# Minibinder edits against the antirestriction protein ArdA from Dysgonomonas

Target sequence: MDRLINMMDARIYVSTDYVYNSGNFFGQWMQLCDYKNKQEFRSAFCSLYPSEKEPVLLILYWQDVPKPLICINDISSKIFKLMNLLSGFDSYRNKAFHLWIDRFSPEIFNCKSREIIRLFENSYQGYYEETELFGRYYAKECLAITNPDFDYALFGVQLLEEQFIQIEGYVFKRITIN

Starting binder: SLREKKRKAIEEIMALPPEERAEAANRAVKEDPSLFRAIMELLAEGIIQVDKEEAKNYFNLPLEELRRLSQ

Here is the predicted structure of the unmutated complex.
Amino acid sequence: MDRLINMMDARIYVSTDYVYNSGNFFGQWMQLCDYKNKQEFRSAFCSLYPSEKEPVLLILYWQDVPKPLICINDISSKIFKLMNLLSGFDSYRNKAFHLWIDRFSPEIFNCKSREIIRLFENSYQGYYEETELFGRYYAKECLAITNPDFDYALFGVQLLEEQFIQIEGYVFKRITIN
Amino acid sequence: SLREKKRKAIEEIMALPPEERAEAANRAVKEDPSLFRAIMELLAEGIIQVDKEEAKNYFNLPLEELRRLSQ
């Protein structure tokens, strides 16, 4: 089973076309959180290969990077922008975000980084240990229902079958990406 | 499935004594180049160790083939 990614732990194992073609398949790890942006990353990458005037990035392996943001020869600037935006999240919200991107498809990454976060925040409803708690929250906040005889557990189940999804206690409004 | 092939290959290599892993990995990539990325994981983690002076004798996958397999 593939483990859930956490972009705050993202790292890539890099080399250059020249080094690889010389028969040297050893690379070097670069921790992406060490860099403010892609420009800082590229400067650091180039400094690893001072004998090469213009080293050509080759990414031999990676961890904790969403597949749409990386290929063998490049890493999207979005990973750095997303990491900056995610740095303000507490542990619950960070976990929720990574569950959300895992569930809702690679097409989300066609959007700009701030829009991805906005879409996430509009989708995320919170952590609910039990379905009834979500039913109570929604009934009160969205429908002004507080009657103690109302079947909040059934309502929560109905919500999760239609408008929402729950993953490991985290509830999200279903979204469509065009 | 490719994912299952990669997992199985990794398990088989990790079951070997450390000194036998590099040669087993080299054979695996020669027989199935699609395993190259899984083997890079083991190299990057230090699970497979190869003398840098002998590196050219191992994992001789041309860069063009690596790029093709990555698409």

All structures here are modelled, and every effect on binding is a prediction drawn from them rather than a measurement.

## Valine 50 to tyrosine and tyrosine 58 to isoleucine

Binder loop residues Val50 and Tyr58 both rest against target Phe25. The mutant underperforms the starting design in silico. It has no reliable placement on the target, so crowding at 50 and loss of the ring at 58 remain only possible causes.

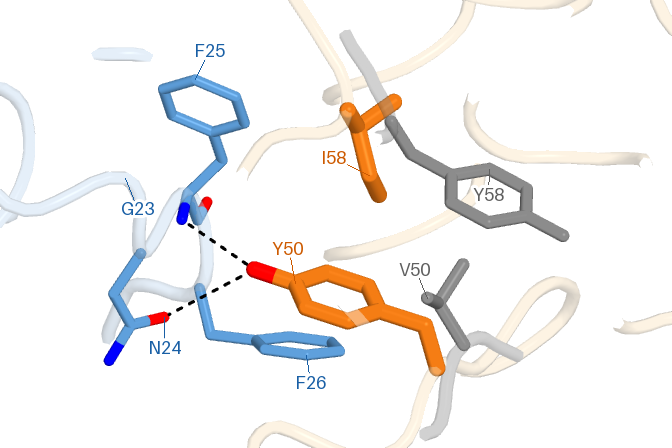
Valine 50 to tyrosine and tyrosine 58 to isoleucine near target Phe25 and Phe26, with old side chains gray, new ones orange and target residues blue. These views use one predicted model apiece and draw its polar contacts as dashes; the description keeps to bonds found in a majority of the models.

## Tyrosine 58 to isoleucine and leucine 61 to isoleucine

The same edit at 58 is paired with one at binder Leu61, whose backbone hydrogen-bonds to target Tyr20. Predicted binding is much weaker. The pose is again uncertain, and the shared edit suggests that Phe25 favors an aromatic neighbor at 58.

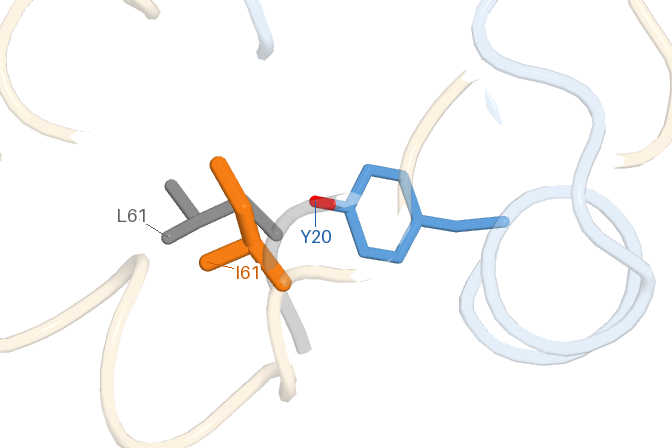
Leucine 61 to isoleucine beside target Tyr20.

## Glutamate 41 to aspartate and lysine 52 to arginine

Binder Glu41, in helix 3, touches and hydrogen-bonds to target Tyr61, while Lys52, in helix 4, lies against target Phe26. Although both edits preserve charge, the pair is predicted to be severely damaging. No dependable pose emerges to explain why.

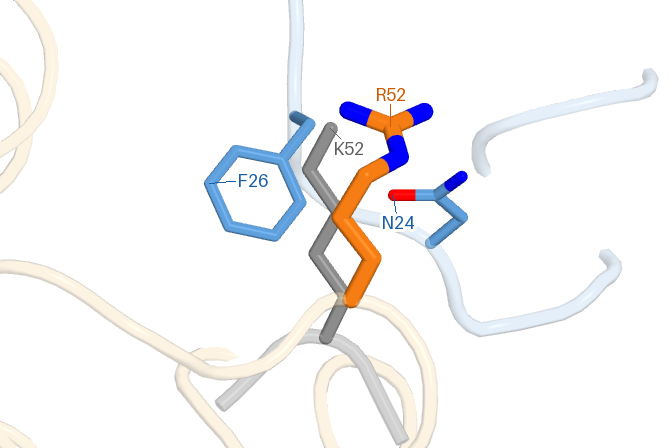
Lysine 52 to arginine near target Asn24 and Phe26.

## Arginine 37 to phenylalanine and alanine 55 to serine

Binder Arg37, in helix 3, contacts target Trp62, and Ala55, in helix 4, sits against target Phe25 and Phe26. The mutant outperforms the starting design in silico, and both edits are carried forward. Phe37 meets target Ile72, while Ser55 keeps both aromatic neighbors and hydrogen-bonds to the backbone of target Gly23. Either the nonpolar contact or the small, well-placed hydroxyl could account for the gain.

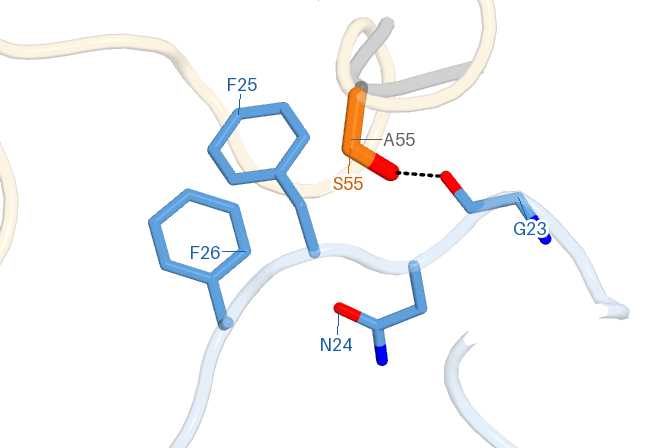
Alanine 55 to serine beside target Gly23, Asn24, Phe25 and Phe26.

## Leucine 61 to aspartate and arginine 67 to tyrosine

Binder Leu61 makes the backbone hydrogen bond to target Tyr20, and Arg67, in helix 5, forms a salt bridge with target Asp17. The result is a far poorer predicted binder than the best design so far. Its placement is unresolved, and either the added carboxylate or the lost salt bridge might be responsible.

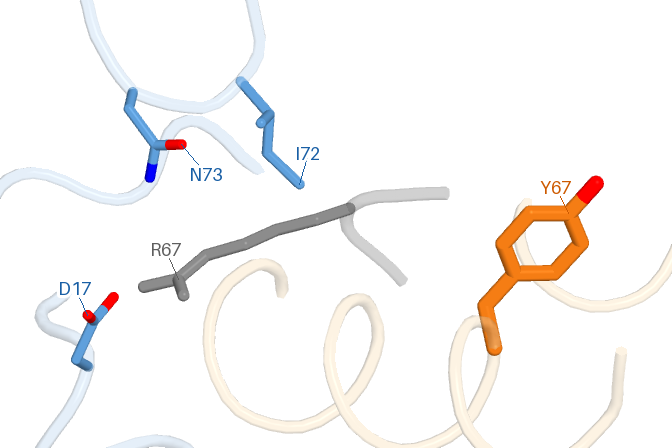
Arginine 67 to tyrosine, overlaid on the earlier design's pose, near target Asp17, Ile72 and Asn73.

## Leucine 61 to isoleucine and arginine 67 to tyrosine

The same binder residues, facing target Tyr20 and Asp17, change again, with position 61 staying hydrophobic. The modelled interface improves, making this the best design so far. Ile61 retains the backbone bond. Tyr67 hydrogen-bonds to Asp17 and lays its ring against target Leu58 and Ile72, plausibly suiting a patch that is both polar and greasy. Binder Leu43 also reaches target Phe26. The previous mutant differs only at 61, which implicates aspartate in its decline.

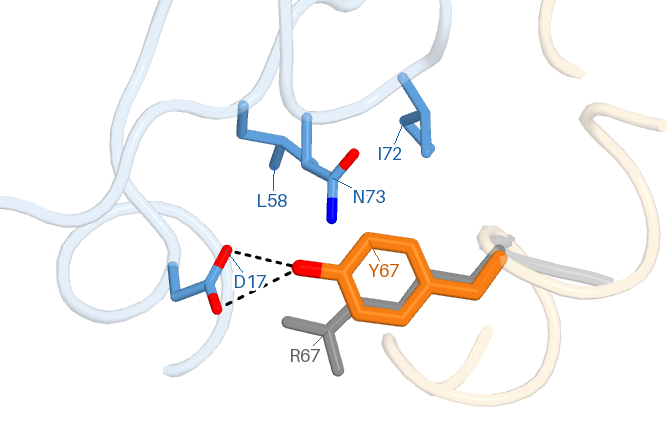
Arginine 67 to tyrosine among target Asp17, Leu58, Ile72 and Asn73.

## Phenylalanine 37 to leucine and leucine 43 to alanine

In binder helix 3, Phe37 touches target Ile72, and Leu43 touches target Phe25 and Phe26. Predicted binding is far weaker than for the best design so far. No trustworthy pose is available, but shrinking both side chains probably removes useful hydrophobic packing.

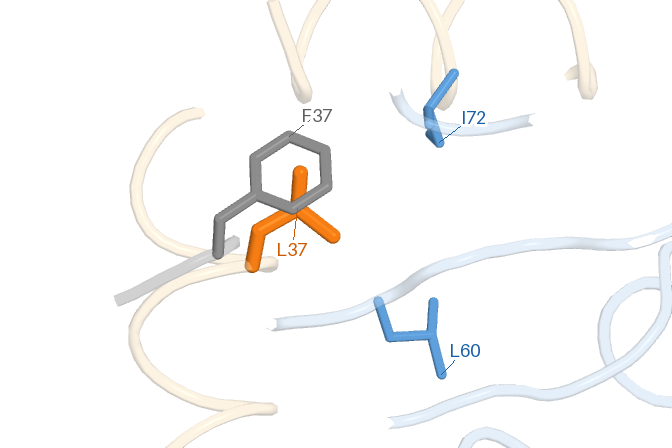
Phenylalanine 37 to leucine, overlaid on the earlier design's pose, near target Leu60 and Ile72.

## Phenylalanine 36 to tyrosine and glutamate 45 to asparagine

Binder Phe36 leans on target Tyr20, while Glu45, further along helix 3, forms a salt bridge with target Arg11 and a hydrogen bond with Gln63. The modelled interface deteriorates. Tyr36 only grazes the target, and the shorter, neutral Asn45 has just a hydrogen bond to Arg11. Binder Met40 gains target Tyr13 but loses Phe25, and binder Lys56 loses its backbone bond to Gly23, suggesting a general loosening.

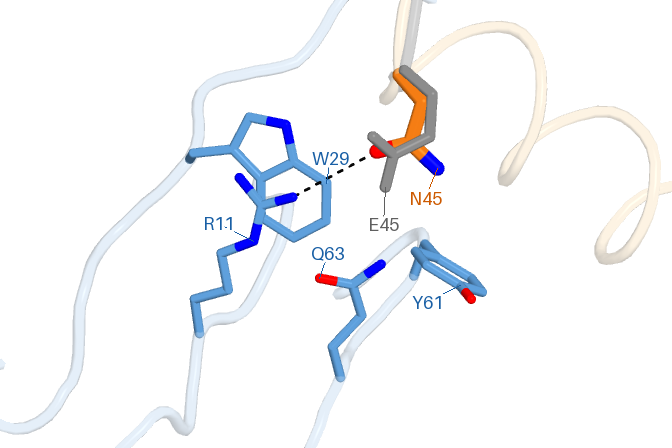
Glutamate 45 to asparagine near target Arg11, Trp29, Tyr61 and Gln63.

## Glutamate 41 to valine and aspartate 51 to tryptophan

Binder Glu41 hydrogen-bonds to target Tyr61, whereas loop residue Asp51 merely brushes target Phe26. This mutant underperforms by a wide margin in silico. Val41 touches Tyr61 without the hydrogen bond, and Trp51 finds no lasting partner. Binder Met40 and Ser55 lose target Phe25 and Phe26, respectively, so disturbed packing on these rings may contribute.

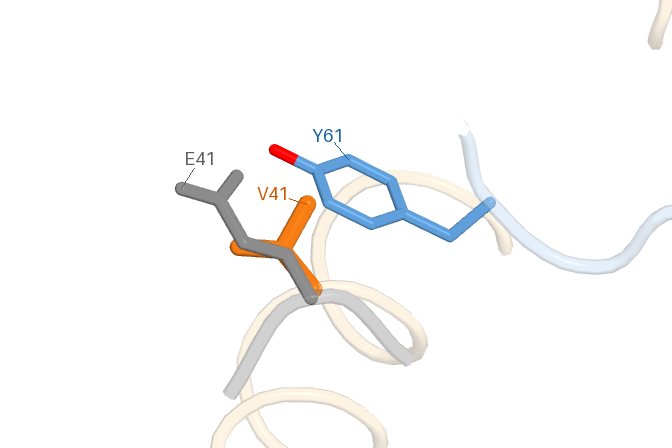
Glutamate 41 to valine beside target Tyr61.

## Methionine 40 to isoleucine and glutamate 53 to serine

Binder Met40, in helix 3, contacts target Phe25 and Leu60, while Glu53, in helix 4, has no persistent target partner. The pair is predicted to be advantageous and is carried forward. Ile40 keeps both contacts and adds target Tyr13. Binder Glu45 gains a hydrogen bond to target Tyr61, Val50 shifts from Phe25 to Phe26, and Phe37 loses Ile72. Branched isoleucine may fit this hydrophobic patch more snugly, though Ser53, still without a target contact, could act indirectly.

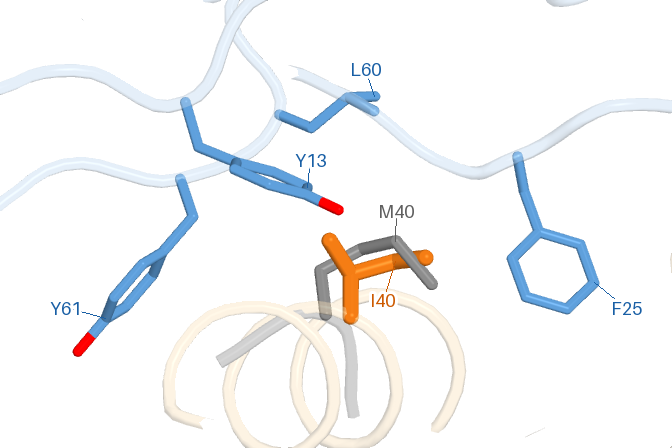
Methionine 40 to isoleucine among target Tyr13, Phe25, Leu60 and Tyr61.

## Alanine 22 to isoleucine and lysine 52 to proline

Binder Ala22, in helix 2, makes no regular target contact, and Lys52 rests on target Phe26. Predicted binding is essentially unchanged, and neither edit is kept. Ile22 remains uninvolved, while Pro52 still meets Phe26, suggesting that this contact needs no positive charge.

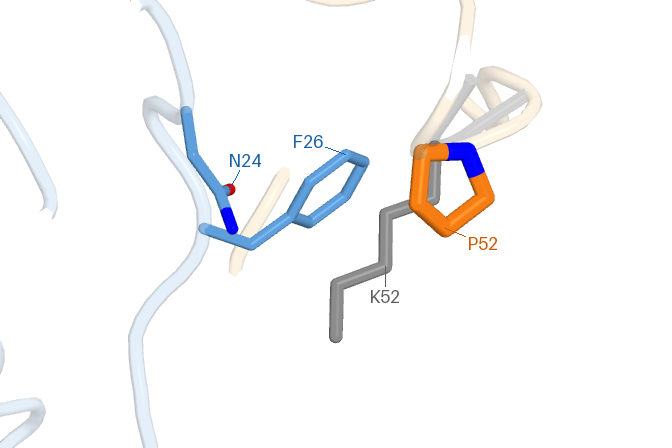
Lysine 52 to proline near target Asn24 and Phe26.

## Glutamate 45 to methionine and leucine 66 to valine

Binder Glu45 hydrogen-bonds to target Tyr61 and Gln63, and Leu66, in helix 5, contacts target Tyr20, Leu58 and Ile72. The edits are predicted to be tolerated but bring no gain and are not retained. Met45 lies along target Trp29, Tyr61 and Gln63, while Val66 reaches only Tyr20. New nonpolar contacts may offset the lost hydrogen bonds and shorter reach.

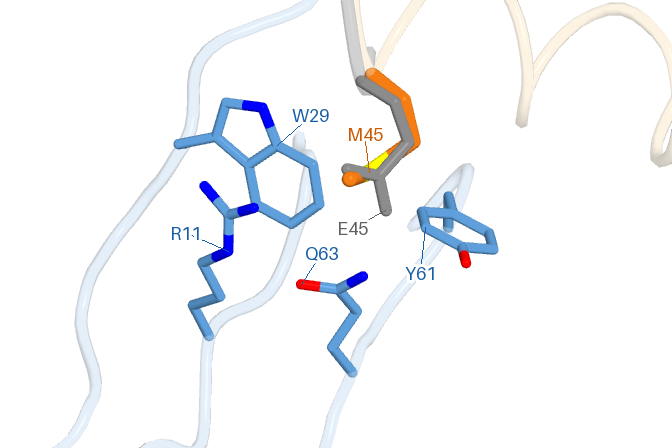
Glutamate 45 to methionine near target Arg11, Trp29, Tyr61 and Gln63.

## Phenylalanine 36 to alanine and glutamate 41 to serine

Binder Phe36 now touches target Tyr20 and Phe25, and Glu41 lies against Tyr61 without a hydrogen bond. In silico, the mutant is about level with the best design so far, which stands. Ala36 loses contact with the target, while Ser41 still meets Tyr61. Neither original side chain appears essential, perhaps because binder Phe37 and Ala44 pick up target Ile72 and Tyr61, respectively.

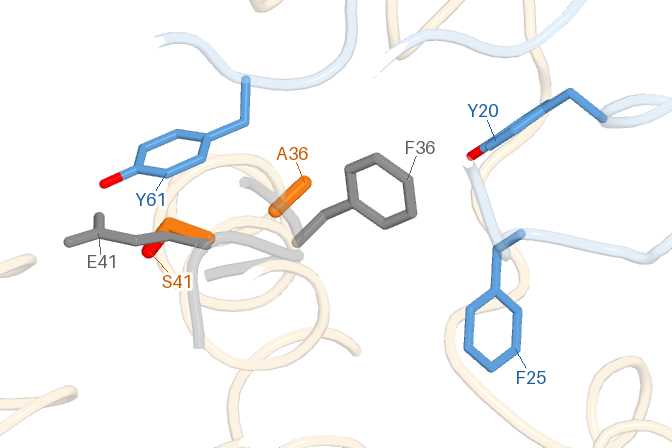
Phenylalanine 36 to alanine and glutamate 41 to serine near target Tyr20, Phe25 and Tyr61.

## Phenylalanine 36 to tyrosine and phenylalanine 37 to histidine

Binder Phe36 contacts target Tyr20 and Phe25, while Phe37 only skims target Leu60 and Ile72. The modelled interface deteriorates sharply. Tyr36 hydrogen-bonds to Tyr20 but loses Phe25, and His37 scarcely reaches Leu60. Binder Ile40 also loses Phe25, and Glu45 loses target Tyr61. Since alanine is tolerated at 36, added polarity near this hydrophobic surface is a likelier cause than lost ring contacts alone.

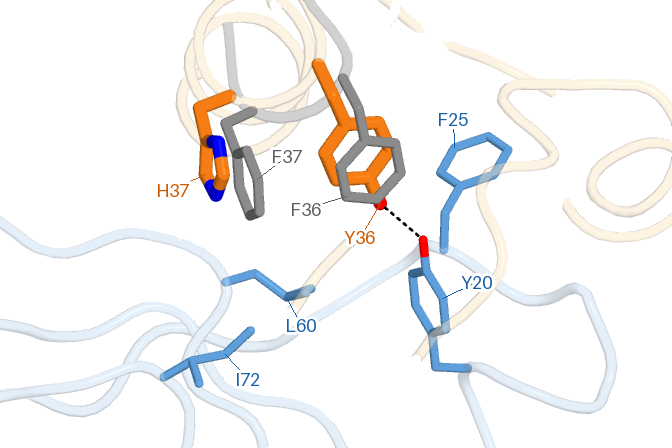
Phenylalanine 36 to tyrosine and phenylalanine 37 to histidine near target Tyr20, Phe25, Leu60 and Ile72.

## Glutamate 45 to lysine and lysine 52 to leucine

Binder Glu45 hydrogen-bonds to target Tyr61 and Gln63, and Lys52 touches target Phe26. The mutant is a poorer predicted binder. Leu52 keeps Phe26 and adds target Asn24, but Lys45 makes only faint contact with Tyr61 and Gln63. Reversing the charge near target Arg11 may be unfavorable, as may a new approach of binder Arg3 to the like-charged target Lys67.

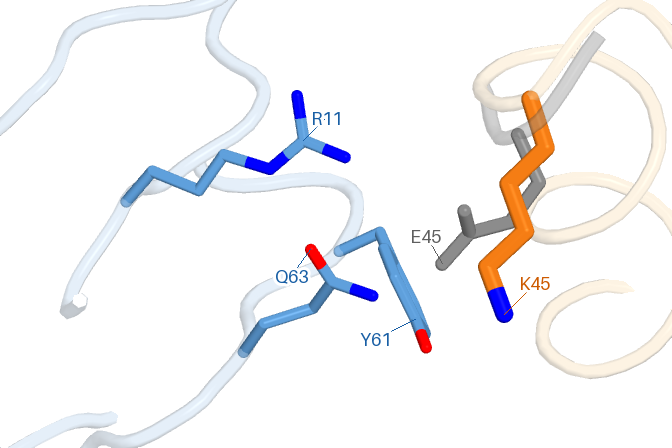
Glutamate 45 to lysine near target Arg11, Tyr61 and Gln63.

## Final design and target preferences

The best design overall combines arginine 37 to phenylalanine, methionine 40 to isoleucine, glutamate 53 to serine, alanine 55 to serine, leucine 61 to isoleucine and arginine 67 to tyrosine. Its interface is confidently modelled, and predicted binding is far stronger than at the start.

Final binder: SLREKKRKAIEEIMALPPEERAEAANRAVKEDPSLFFAIIELLAEGIIQVDKSESKNYFNIPLEELYRLSQ

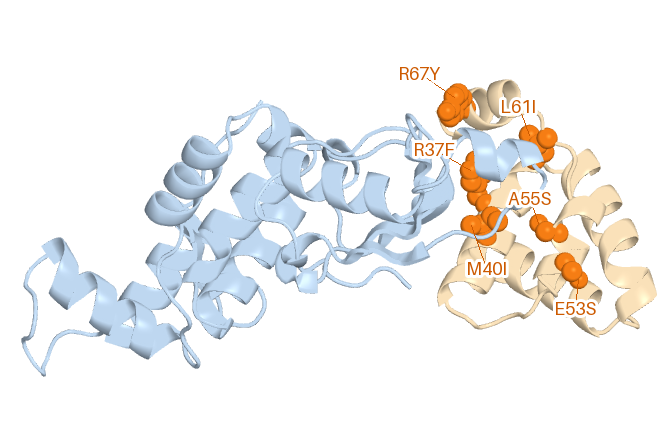
The final complex, with the target pale blue, the binder pale orange and side chains that differ from the start as orange spheres.

The predictions favor nonpolar cover for target Phe25 and Phe26, supplied by binder Ile40, Leu43, Val50, Tyr58 and Phe59, with a small serine at 55 bonding to the Gly23 backbone. Ile40 also reaches target Tyr13 and Leu60, beside binder Ala44, whose backbone bonds to Trp29. Around target Asp17, Tyr20, Leu58 and Ile72, they favor hydrophobic binder residues at 61, 63 and 66 and a hydrogen-bonding aromatic at 67. Binder position 45 suits glutamate or methionine, long side chains that engage target Tyr61 and Gln63.

The clearest edit to avoid is aspartate at binder position 61. Poorer predictions also accompany isoleucine at 58, tyrosine at 36, leucine or histidine at 37, alanine at 43, aspartate or valine at 41, and asparagine or lysine at 45, although each comes with a second edit that may share responsibility.